# A minibinder on the helix and strand edge of archease

The surface this binder covers on archease, from a Spirochaetota bacterium, consists of an exposed β-strand edge, the helix running beside it, and a nearby loop. The 81-residue minibinder lays one of its own strands along that edge and sets its first helix against the target's helix.

Target sequence: MSFEMLEGLTSADAAFSATGSTAEEVFMESARALLSVMMEDPSTVAKKERVVFTVTGGGMDLLLFSFLNELLFYKDSARLLLRPAGLAIEETGESFIARCDAEGETIDMKKHVFSVDVKSVTLHRLSVKKINQRWSATVVLDV

Starting binder: EEEEELEEEEEYEVGGYRIEIEFYEYGGKIRVLFELKDKNGKVLLRASTLIDPEDDDEDIREEIVEYFSELVVEVIEYLNR

Predicted complex (target, then binder):
């Protein structure tokens, strides 16, 4: 699994793609890419707190959108930087659920150096595709 | 396993889509639940987050409601593309 930074639409956005053999891998790799956009050194986020959360989406694209925005929401509402440690995606009826076990710590501006302030995950060019046993996603962020 | 008590609820509709945002006390924190459904009851998005009580105020709650309200508009436009 891997991610790659892409050229954004404007100077007010950032974009990446992620690939993997499972949807969970792509989602987790997308979360790593998100943290890498926000921070100069993501490894400075210590594993002091643990959070388990769920998100639901009507399709895999909206599920990824919800998943990444949930991480941003913890950052903005609870000042909590999270890195997913485990992720399971299940189809439930007509929808998909992602259950995430994440670890991280509260923002400490003396420790955590931010590169850009990511405002949100956008729906522009958002995609999650499975082609020939490989999953890929494209994400554009509003910075 | 701790029980939740509903503190506040907002419900509304936009173009046949149903939106619900609920605030609960949970384990010394404030839990926020968001749910978006289509007209047939299909869950399009469901999410939750926690607010530390020391950070909880009217401005933060308004920001959360505004965030989800803007998100709803974007999702509806995306689905109708």
């Amino acid at each position: 699994m891997s991610f790659e930074m892409l050229e954004g639409l404007t100077s007010a956005d950032a974009a990446f793609s992620a690939t993997g053999s499972t949807a969970e891998e792509v989602f987790m790799e997308s979360a790593r890419a998100l943290l890498s956009v926000m921070m100069e050194d993501p490894s400075t986020v210590a594993k002091k707190e643990r959070v388990v959360f769920t998100v639901t989406g009507g399709g895999m694209d909206l599920l990824l959108f919800s998943f990444l925005n949930e991480l941003l929401f913890y950052k903005d509402s609870a000042r909590l930087l999270l890195r997913p440690a485990g992720l399971a995606i299940e189809e439930t009826g007509e929808s998909f659920i992602a259950r995430c076990d994440a670890e991280g710590e509260t923002i400490d501006m003396k420790k955590h150096v931010f590169s850009v302030d990511v405002k949100s995950v956008t729906l522009h060019r958002l995609s999650v595709k499975k082609i020939n046993q490989r999953w890929s996603a494209t994400v554009v962020l509003d910075v | 396993e701790e029980e939740e008590e509903l503190e506040e609820e907002e419900e509304y509709e936009v173009g046949g889509y149903r939106i619900e945002i609920e605030f609960y006390e949970y384990g010394g924190k404030i839990r926020v639940l968001f749910e978006l459904k289509d007209k047939n009851g299909k869950v399009l998005l469901r999410a939750s987050t926690l607010i530390d009580p020391e950070d909880d105020d009217e401005d933060i709650r308004e920001e959360i409601v505004e965030y989800f309200s803007e998100l709803v508009v974007e999702v509806i436009e995306y689905l109708n593309r």

Every structure here is a computer model, and every effect on binding is predicted from those models rather than measured. Each mutant is built on the incumbent, the best design so far, and compared with it. Mutations are always in the binder.

## The strand edge and the ends of the interface

The first mutant is Leu44Ala/Tyr78Gln. Leu44 makes a backbone hydrogen bond with target Gly58, while Tyr78, on the binder's helix, hydrogen-bonds to target Asp61 and packs against it, Leu62 and Leu123. Given this pair, the binder is predicted to bind far worse. No reliable pose emerges. Both mutations remove hydrophobic bulk, and either could be responsible.

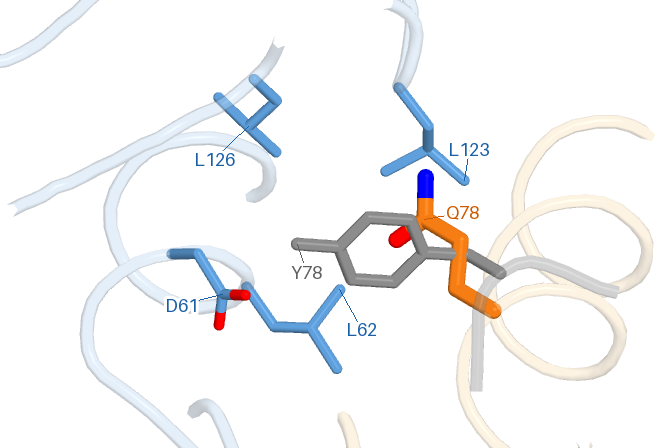
Tyr78Gln laid onto the earlier pose near target Asp61, Leu62, Leu123 and Leu126, with the old side chain gray, the new one orange and target residues blue. Only one of the repeated predictions is pictured each time, with dashes for its possible hydrogen bonds; the discussion ignores those that don't recur across predictions.

Asp52Phe changes a loop residue with no consistent target contact. It appears to have essentially no effect on predicted binding. The ring reaches target Ala78, but this peripheral contact seems to be worth little, and the starting design remains the incumbent.

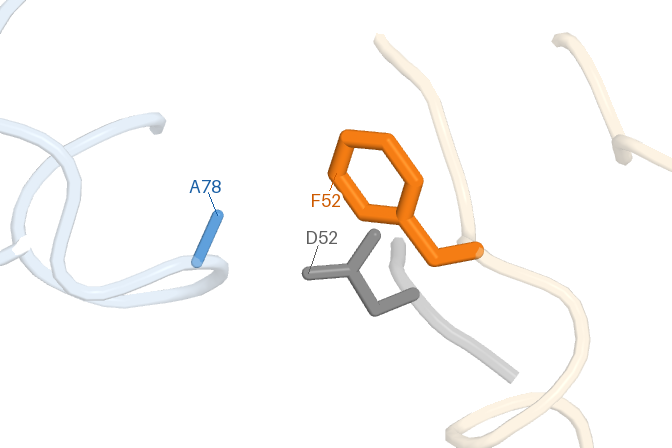
Asp52Phe beside target Ala78.

Leu44Arg/Asp52Ala alters the partner of target Gly58 together with that same free loop position. Once these are in the sequence, affinity is expected to be far lower. The model cannot place the binder with confidence. Since position 52 tolerated phenylalanine, I suspect the arginine, which would bring a charge close to target Leu62.

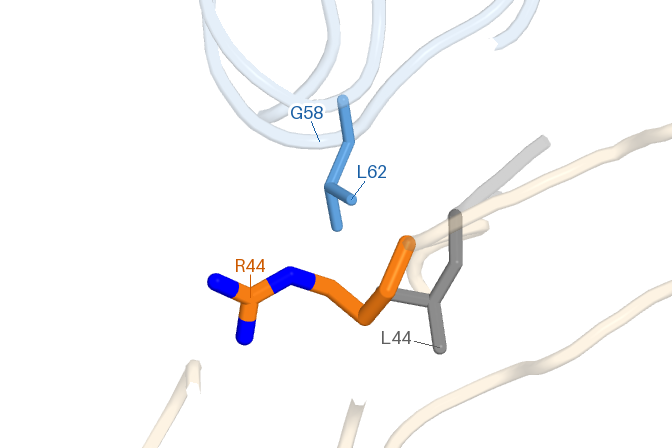
Leu44Arg with target Gly58 and Leu62.

Leu44Phe/Leu71His again changes the residue paired with target Gly58, along with a helix leucine resting on target Phe65. With these, the binder is predicted to bind worse. The pose is uncertain, so I can only guess that the ring fits poorly at 44, or that histidine is too polar for its aromatic neighbour.

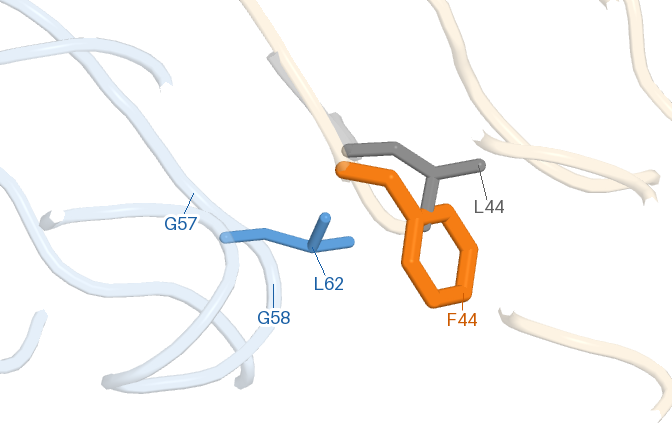
Leu44Phe with target Gly57, Gly58 and Leu62.

## Around target Phe73 and Thr56

In Ser48Asn/Phe68Tyr, the strand serine only grazes target Glu70, and the helix phenylalanine has no persistent contact. The pair appears to improve predicted binding, and this mutant becomes the incumbent. Tyr68 packs on target Phe73, while Asn48 brushes target Phe53, Thr54 and Glu70. Binder Thr49 also gains a hydrogen bond to target Glu70 and packs against it and Tyr74. The strand may be seated more closely, though I cannot divide the credit between the mutations.

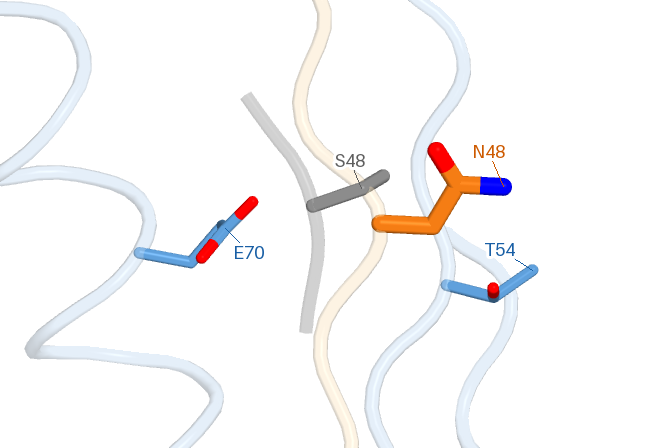
Ser48Asn with target Thr54 and Glu70.

Leu44Gly/Tyr68Trp changes the backbone partner of target Gly58 and the new tyrosine on target Phe73. With both in place, computed affinity is far lower, and there is no dependable pose. Glycine may loosen the strand, or tryptophan may be too large. Each substitution of Leu44 has come with a second mutation, so the case for leucine is consistent but circumstantial.

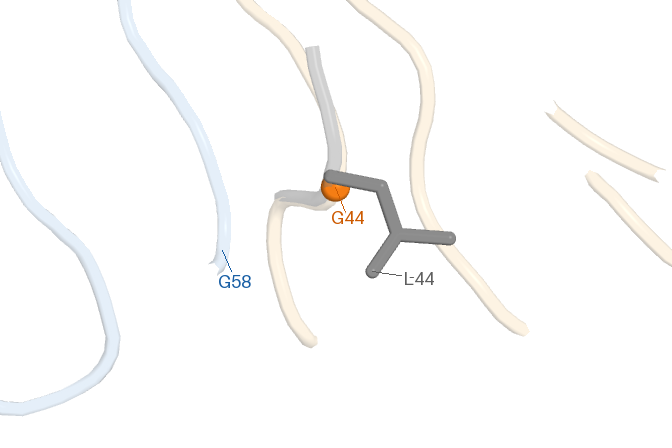
Leu44Gly beside target Gly58.

Next is Arg46Trp/Leu50Tyr. Arg46 pairs with the backbone of target Thr56 and packs against that residue, while Leu50 has only a glancing contact with target Tyr74. Given these aromatics, the binder is expected to bind far worse. It finds no convincing pose, perhaps because bulky rings interfere with strand pairing.

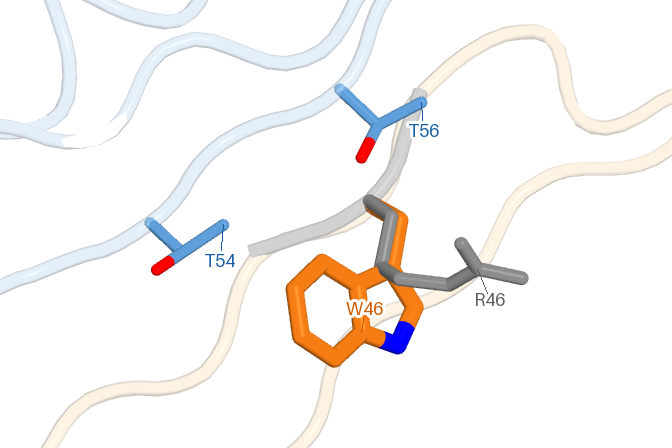
Arg46Trp with target Thr54 and Thr56.

Arg46Thr changes only the residue lying against target Thr56. It appears to impair binding in the model. Thr46 keeps the pairing and packing and even adds hydrogen bonds to target Thr56, but binder Thr49 loses its hold on target Glu70 and Phe73. A short, branched side chain may shift the strand, trading contacts farther along for local ones.

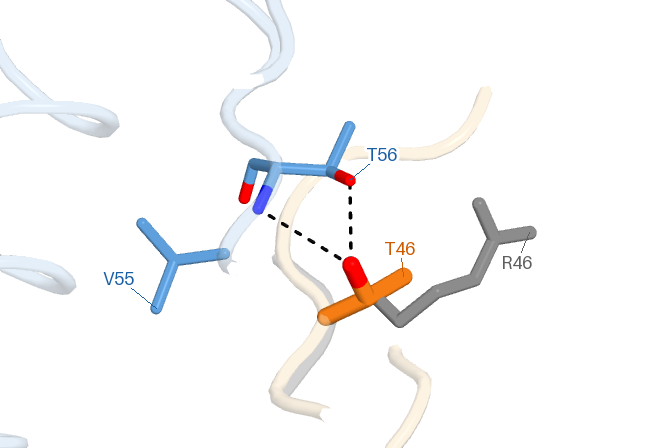
Arg46Thr with target Val55 and Thr56.

Tyr68Glu replaces the ring packed on target Phe73. Once it is in the sequence, predicted affinity is lower. Glu68 makes no lasting contact, binder Thr49 stops packing on target Glu70, and binder Glu54 loses a salt bridge to target Arg79. A carboxylate is probably a poor substitute on an aromatic patch that already has an acid nearby.

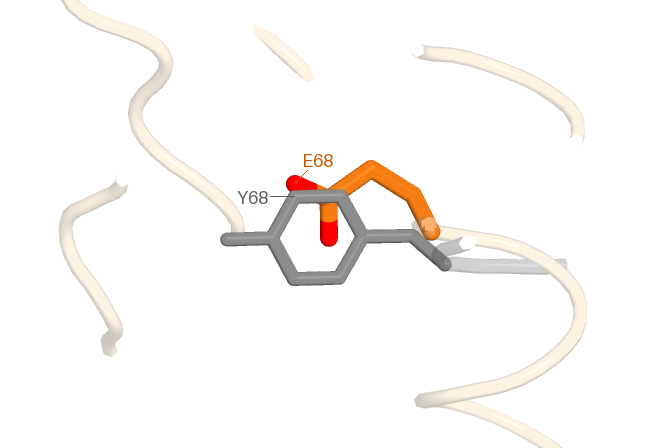
Tyr68Glu, with the old binder laid onto the new pose and no target residue close enough to draw.

Lys42Gln/Tyr67Asn spans two regions. The loop lysine hydrogen-bonds to the backbone of target Gly58 and packs on it and Glu94, while Tyr67 lies on target Phe73. With this pair, the binder is predicted to bind about as well as before, so the incumbent stays. Gln42 merely skims target Glu94, and Asn67 skims target Asp76 and Ser77. The binder's helix gains contacts with target Asn69, Glu70 and Thr122, while packing on target Thr56 and Glu70 from the strand side falls away. These shifts may cancel.

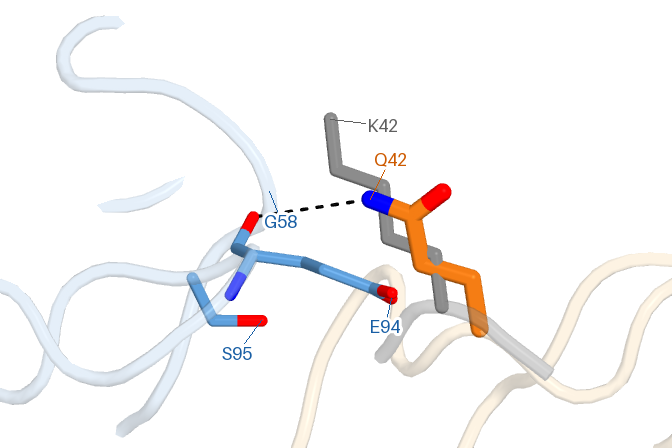
Lys42Gln with target Gly58, Glu94 and Ser95.

Leu45Trp/Arg46Tyr replaces a leucine packed on target Leu62 and Phe65 and the arginine paired with target Thr56. The combination appears to impair predicted binding severely. No trustworthy pose remains, and crowding by the adjacent rings is a plausible cause.

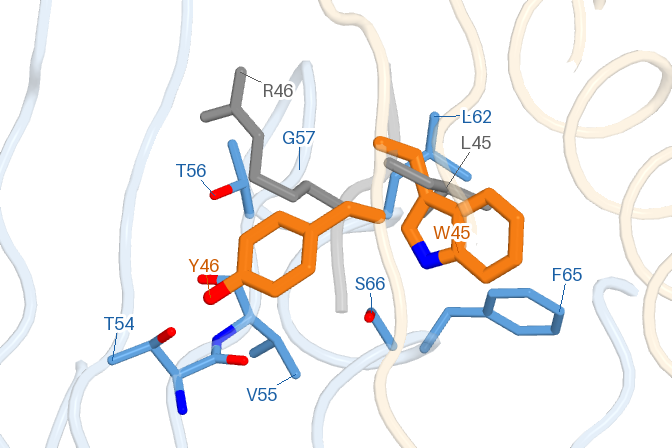
Leu45Trp/Arg46Tyr laid onto the earlier pose, with target residues including Thr56, Leu62 and Phe65.

## The target helix and the strand beside it

Tyr67Phe removes the hydroxyl from a ring lying on target Phe73. With it in the sequence, affinity is predicted to be far higher, and this mutant becomes the incumbent. Phe67 packs on both target Asn69 and Phe73. Binder Tyr68 gains a hydrogen bond to target Glu70, Leu71 reaches target Asn69, and Glu74 reaches target Phe65, although Thr49 loses its packing on target Glu70. The ring probably settles better without a hydroxyl to accommodate. The earlier Asn67 mutant also lacked that hydroxyl, but had no ring to pack.

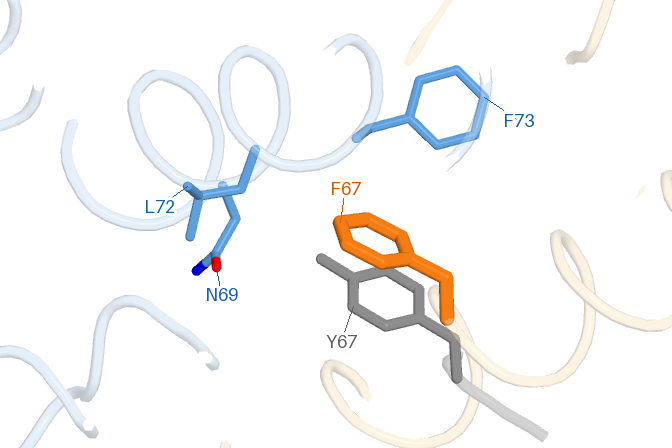
Tyr67Phe with target Asn69, Leu72 and Phe73.

Arg46Lys returns to the position paired with and packed against target Thr56. Given lysine, the binder is expected to bind no differently, and Arg46 is retained. Lys46 preserves both interactions. Set beside the threonine result, this suggests that a long, flexible, positively charged side chain suits the site.

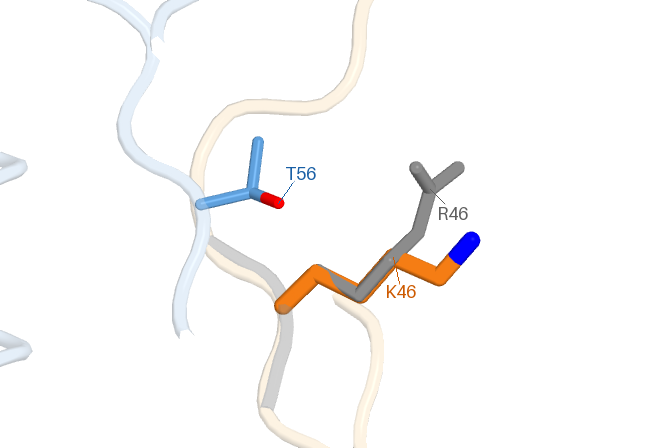
Arg46Lys beside target Thr56.

In Leu45Ile/Ala47Gly, the leucine packs on target Phe65, and the alanine lightly touches target Thr54, Val55 and Glu70. The pair appears to weaken modelled binding greatly. Ile45 still meets target Phe65, Gly47 only grazes target Thr54, and binder Glu74 loses target Phe65. These modest contact changes hardly account for so large a drop.

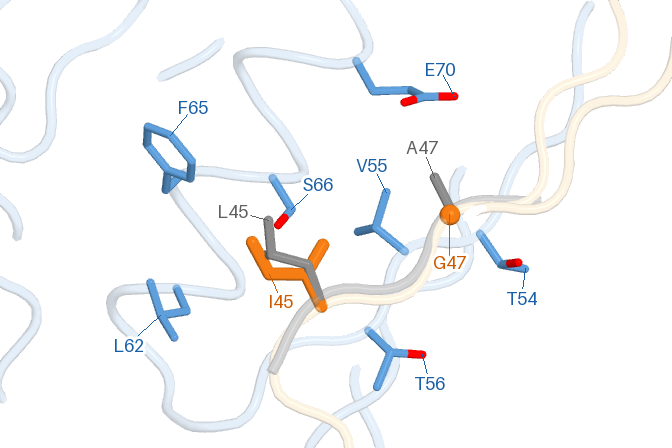
Leu45Ile/Ala47Gly with target residues including Thr54, Val55, Phe65 and Glu70.

Ile51Val/Leu71Ile changes a strand residue packed on target Phe73 and Tyr74 and a helix residue packed on target Phe65 and Asn69. Once both are present, predicted affinity is far lower. The shorter Val51 no longer reaches target Tyr74. Ile71 keeps its partners and binder Ala47 gains packing on target Glu70, but binder Glu74 loses target Phe65, Thr122 and Leu123. Both ends of the interface seem to loosen.

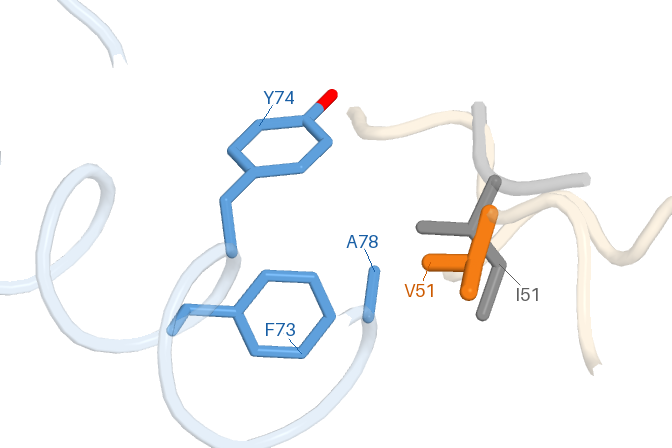
Ile51Val with target Phe73, Tyr74 and Ala78.

Ala47Gly alone removes the methyl group that brushes target Thr54, Val55 and Glu70. With it, the binder is predicted to bind far worse. Gly47 holds no regular contact, binder Tyr68 leaves target Phe73, and binder Glu74 leaves target Phe65 and Thr122. Glycine may leave a gap and make the strand too flexible. This mutation could explain the Leu45Ile/Ala47Gly result by itself, leaving the effect of Ile45 unknown.

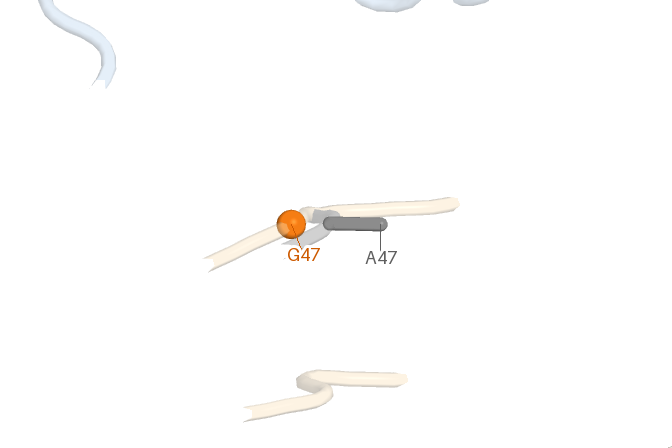
Ala47Gly, with the old binder laid onto the new pose and no target residue near enough to show.

Ala47Thr/Tyr68Gln changes the same lightly touching alanine and the tyrosine that hydrogen-bonds to target Glu70 and packs on target Phe73. Together they appear to reduce predicted binding sharply. Thr47 packs on target Val55 and Glu70, but Gln68 finds no stable partner, and binder Asn48 loses a backbone hydrogen bond to target Thr54. Threonine may wedge the strands apart, while losing the ring probably costs something too, as it did with Glu68.

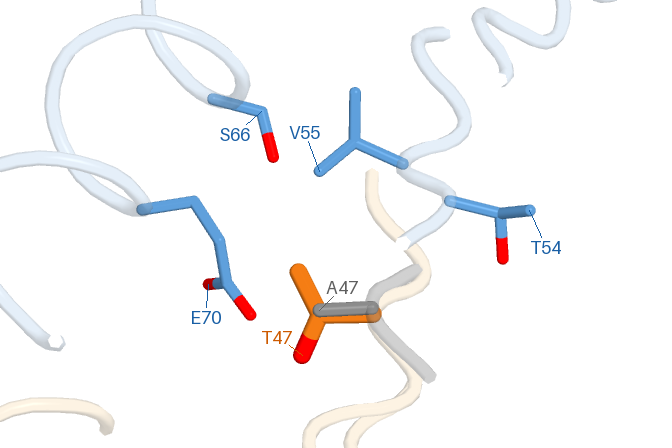
Ala47Thr with target Thr54, Val55, Ser66 and Glu70.

Leu71Ile by itself changes the side chain on target Phe65 and Asn69. With it in the sequence, affinity is expected to be lower. Ile71 keeps those contacts, and the binder's strand gains some with target Glu70 and Tyr74. However, binder Leu45 loses target Phe65, and binder Glu74 loses target Phe65 and Thr122. A β-branched residue may sit awkwardly in this helix. The drop is smaller than for Ile51Val/Leu71Ile, suggesting that Val51 carried its own cost.

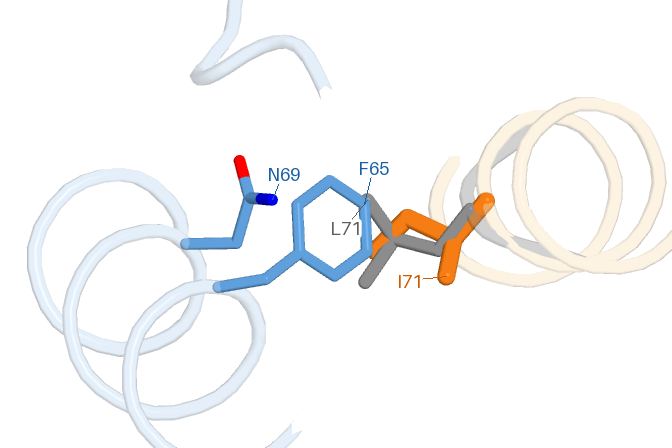
Leu71Ile with target Phe65 and Asn69.

## The whole interface

The best design overall is Ser48Asn/Tyr67Phe/Phe68Tyr. It has a confidently modelled interface and is predicted to bind far better than the starting design.

Final binder: EEEEELEEEEEYEVGGYRIEIEFYEYGGKIRVLFELKDKNGKVLLRANTLIDPEDDDEDIREEIVEFYSELVVEVIEYLNR

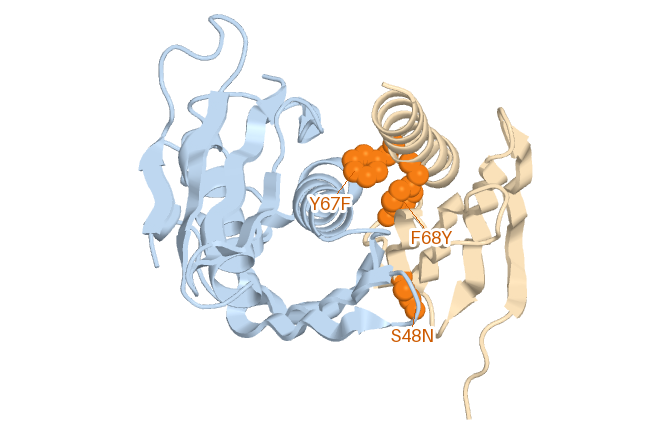
The final complex, with the target pale blue, the binder pale orange and side chains that differ from the start as orange spheres.

The predictions favor a binder strand whose backbone pairs with target Gly58, Thr56 and Thr54 through binder positions 44, 46 and 48. Along it they favor leucines at 44 and 45, against target Leu62 and Phe65, arginine or lysine at 46, and alanine at 47. Binder Thr49 hydrogen-bonds to target Glu70 and joins Ile51 in covering target Phe73 and Tyr74.

On the binder's helix, they favor phenylalanine at 67 and tyrosine at 68 around target Phe73, with the tyrosine also bonding to target Glu70, and leucine at 71 against target Phe65 and Asn69. Binder Glu74, Val75 and Tyr78 cover the end near target Leu123, though none was varied alone.

The models argue against glycine at 47, threonine at 46, isoleucine at 71 and giving up the ring at 68. On the weaker evidence of paired mutations, they also discourage replacing Leu44, shortening Ile51 and loading the strand with bulky aromatics. Added contacts bring no predicted gain when they are peripheral or come at the expense of packing elsewhere.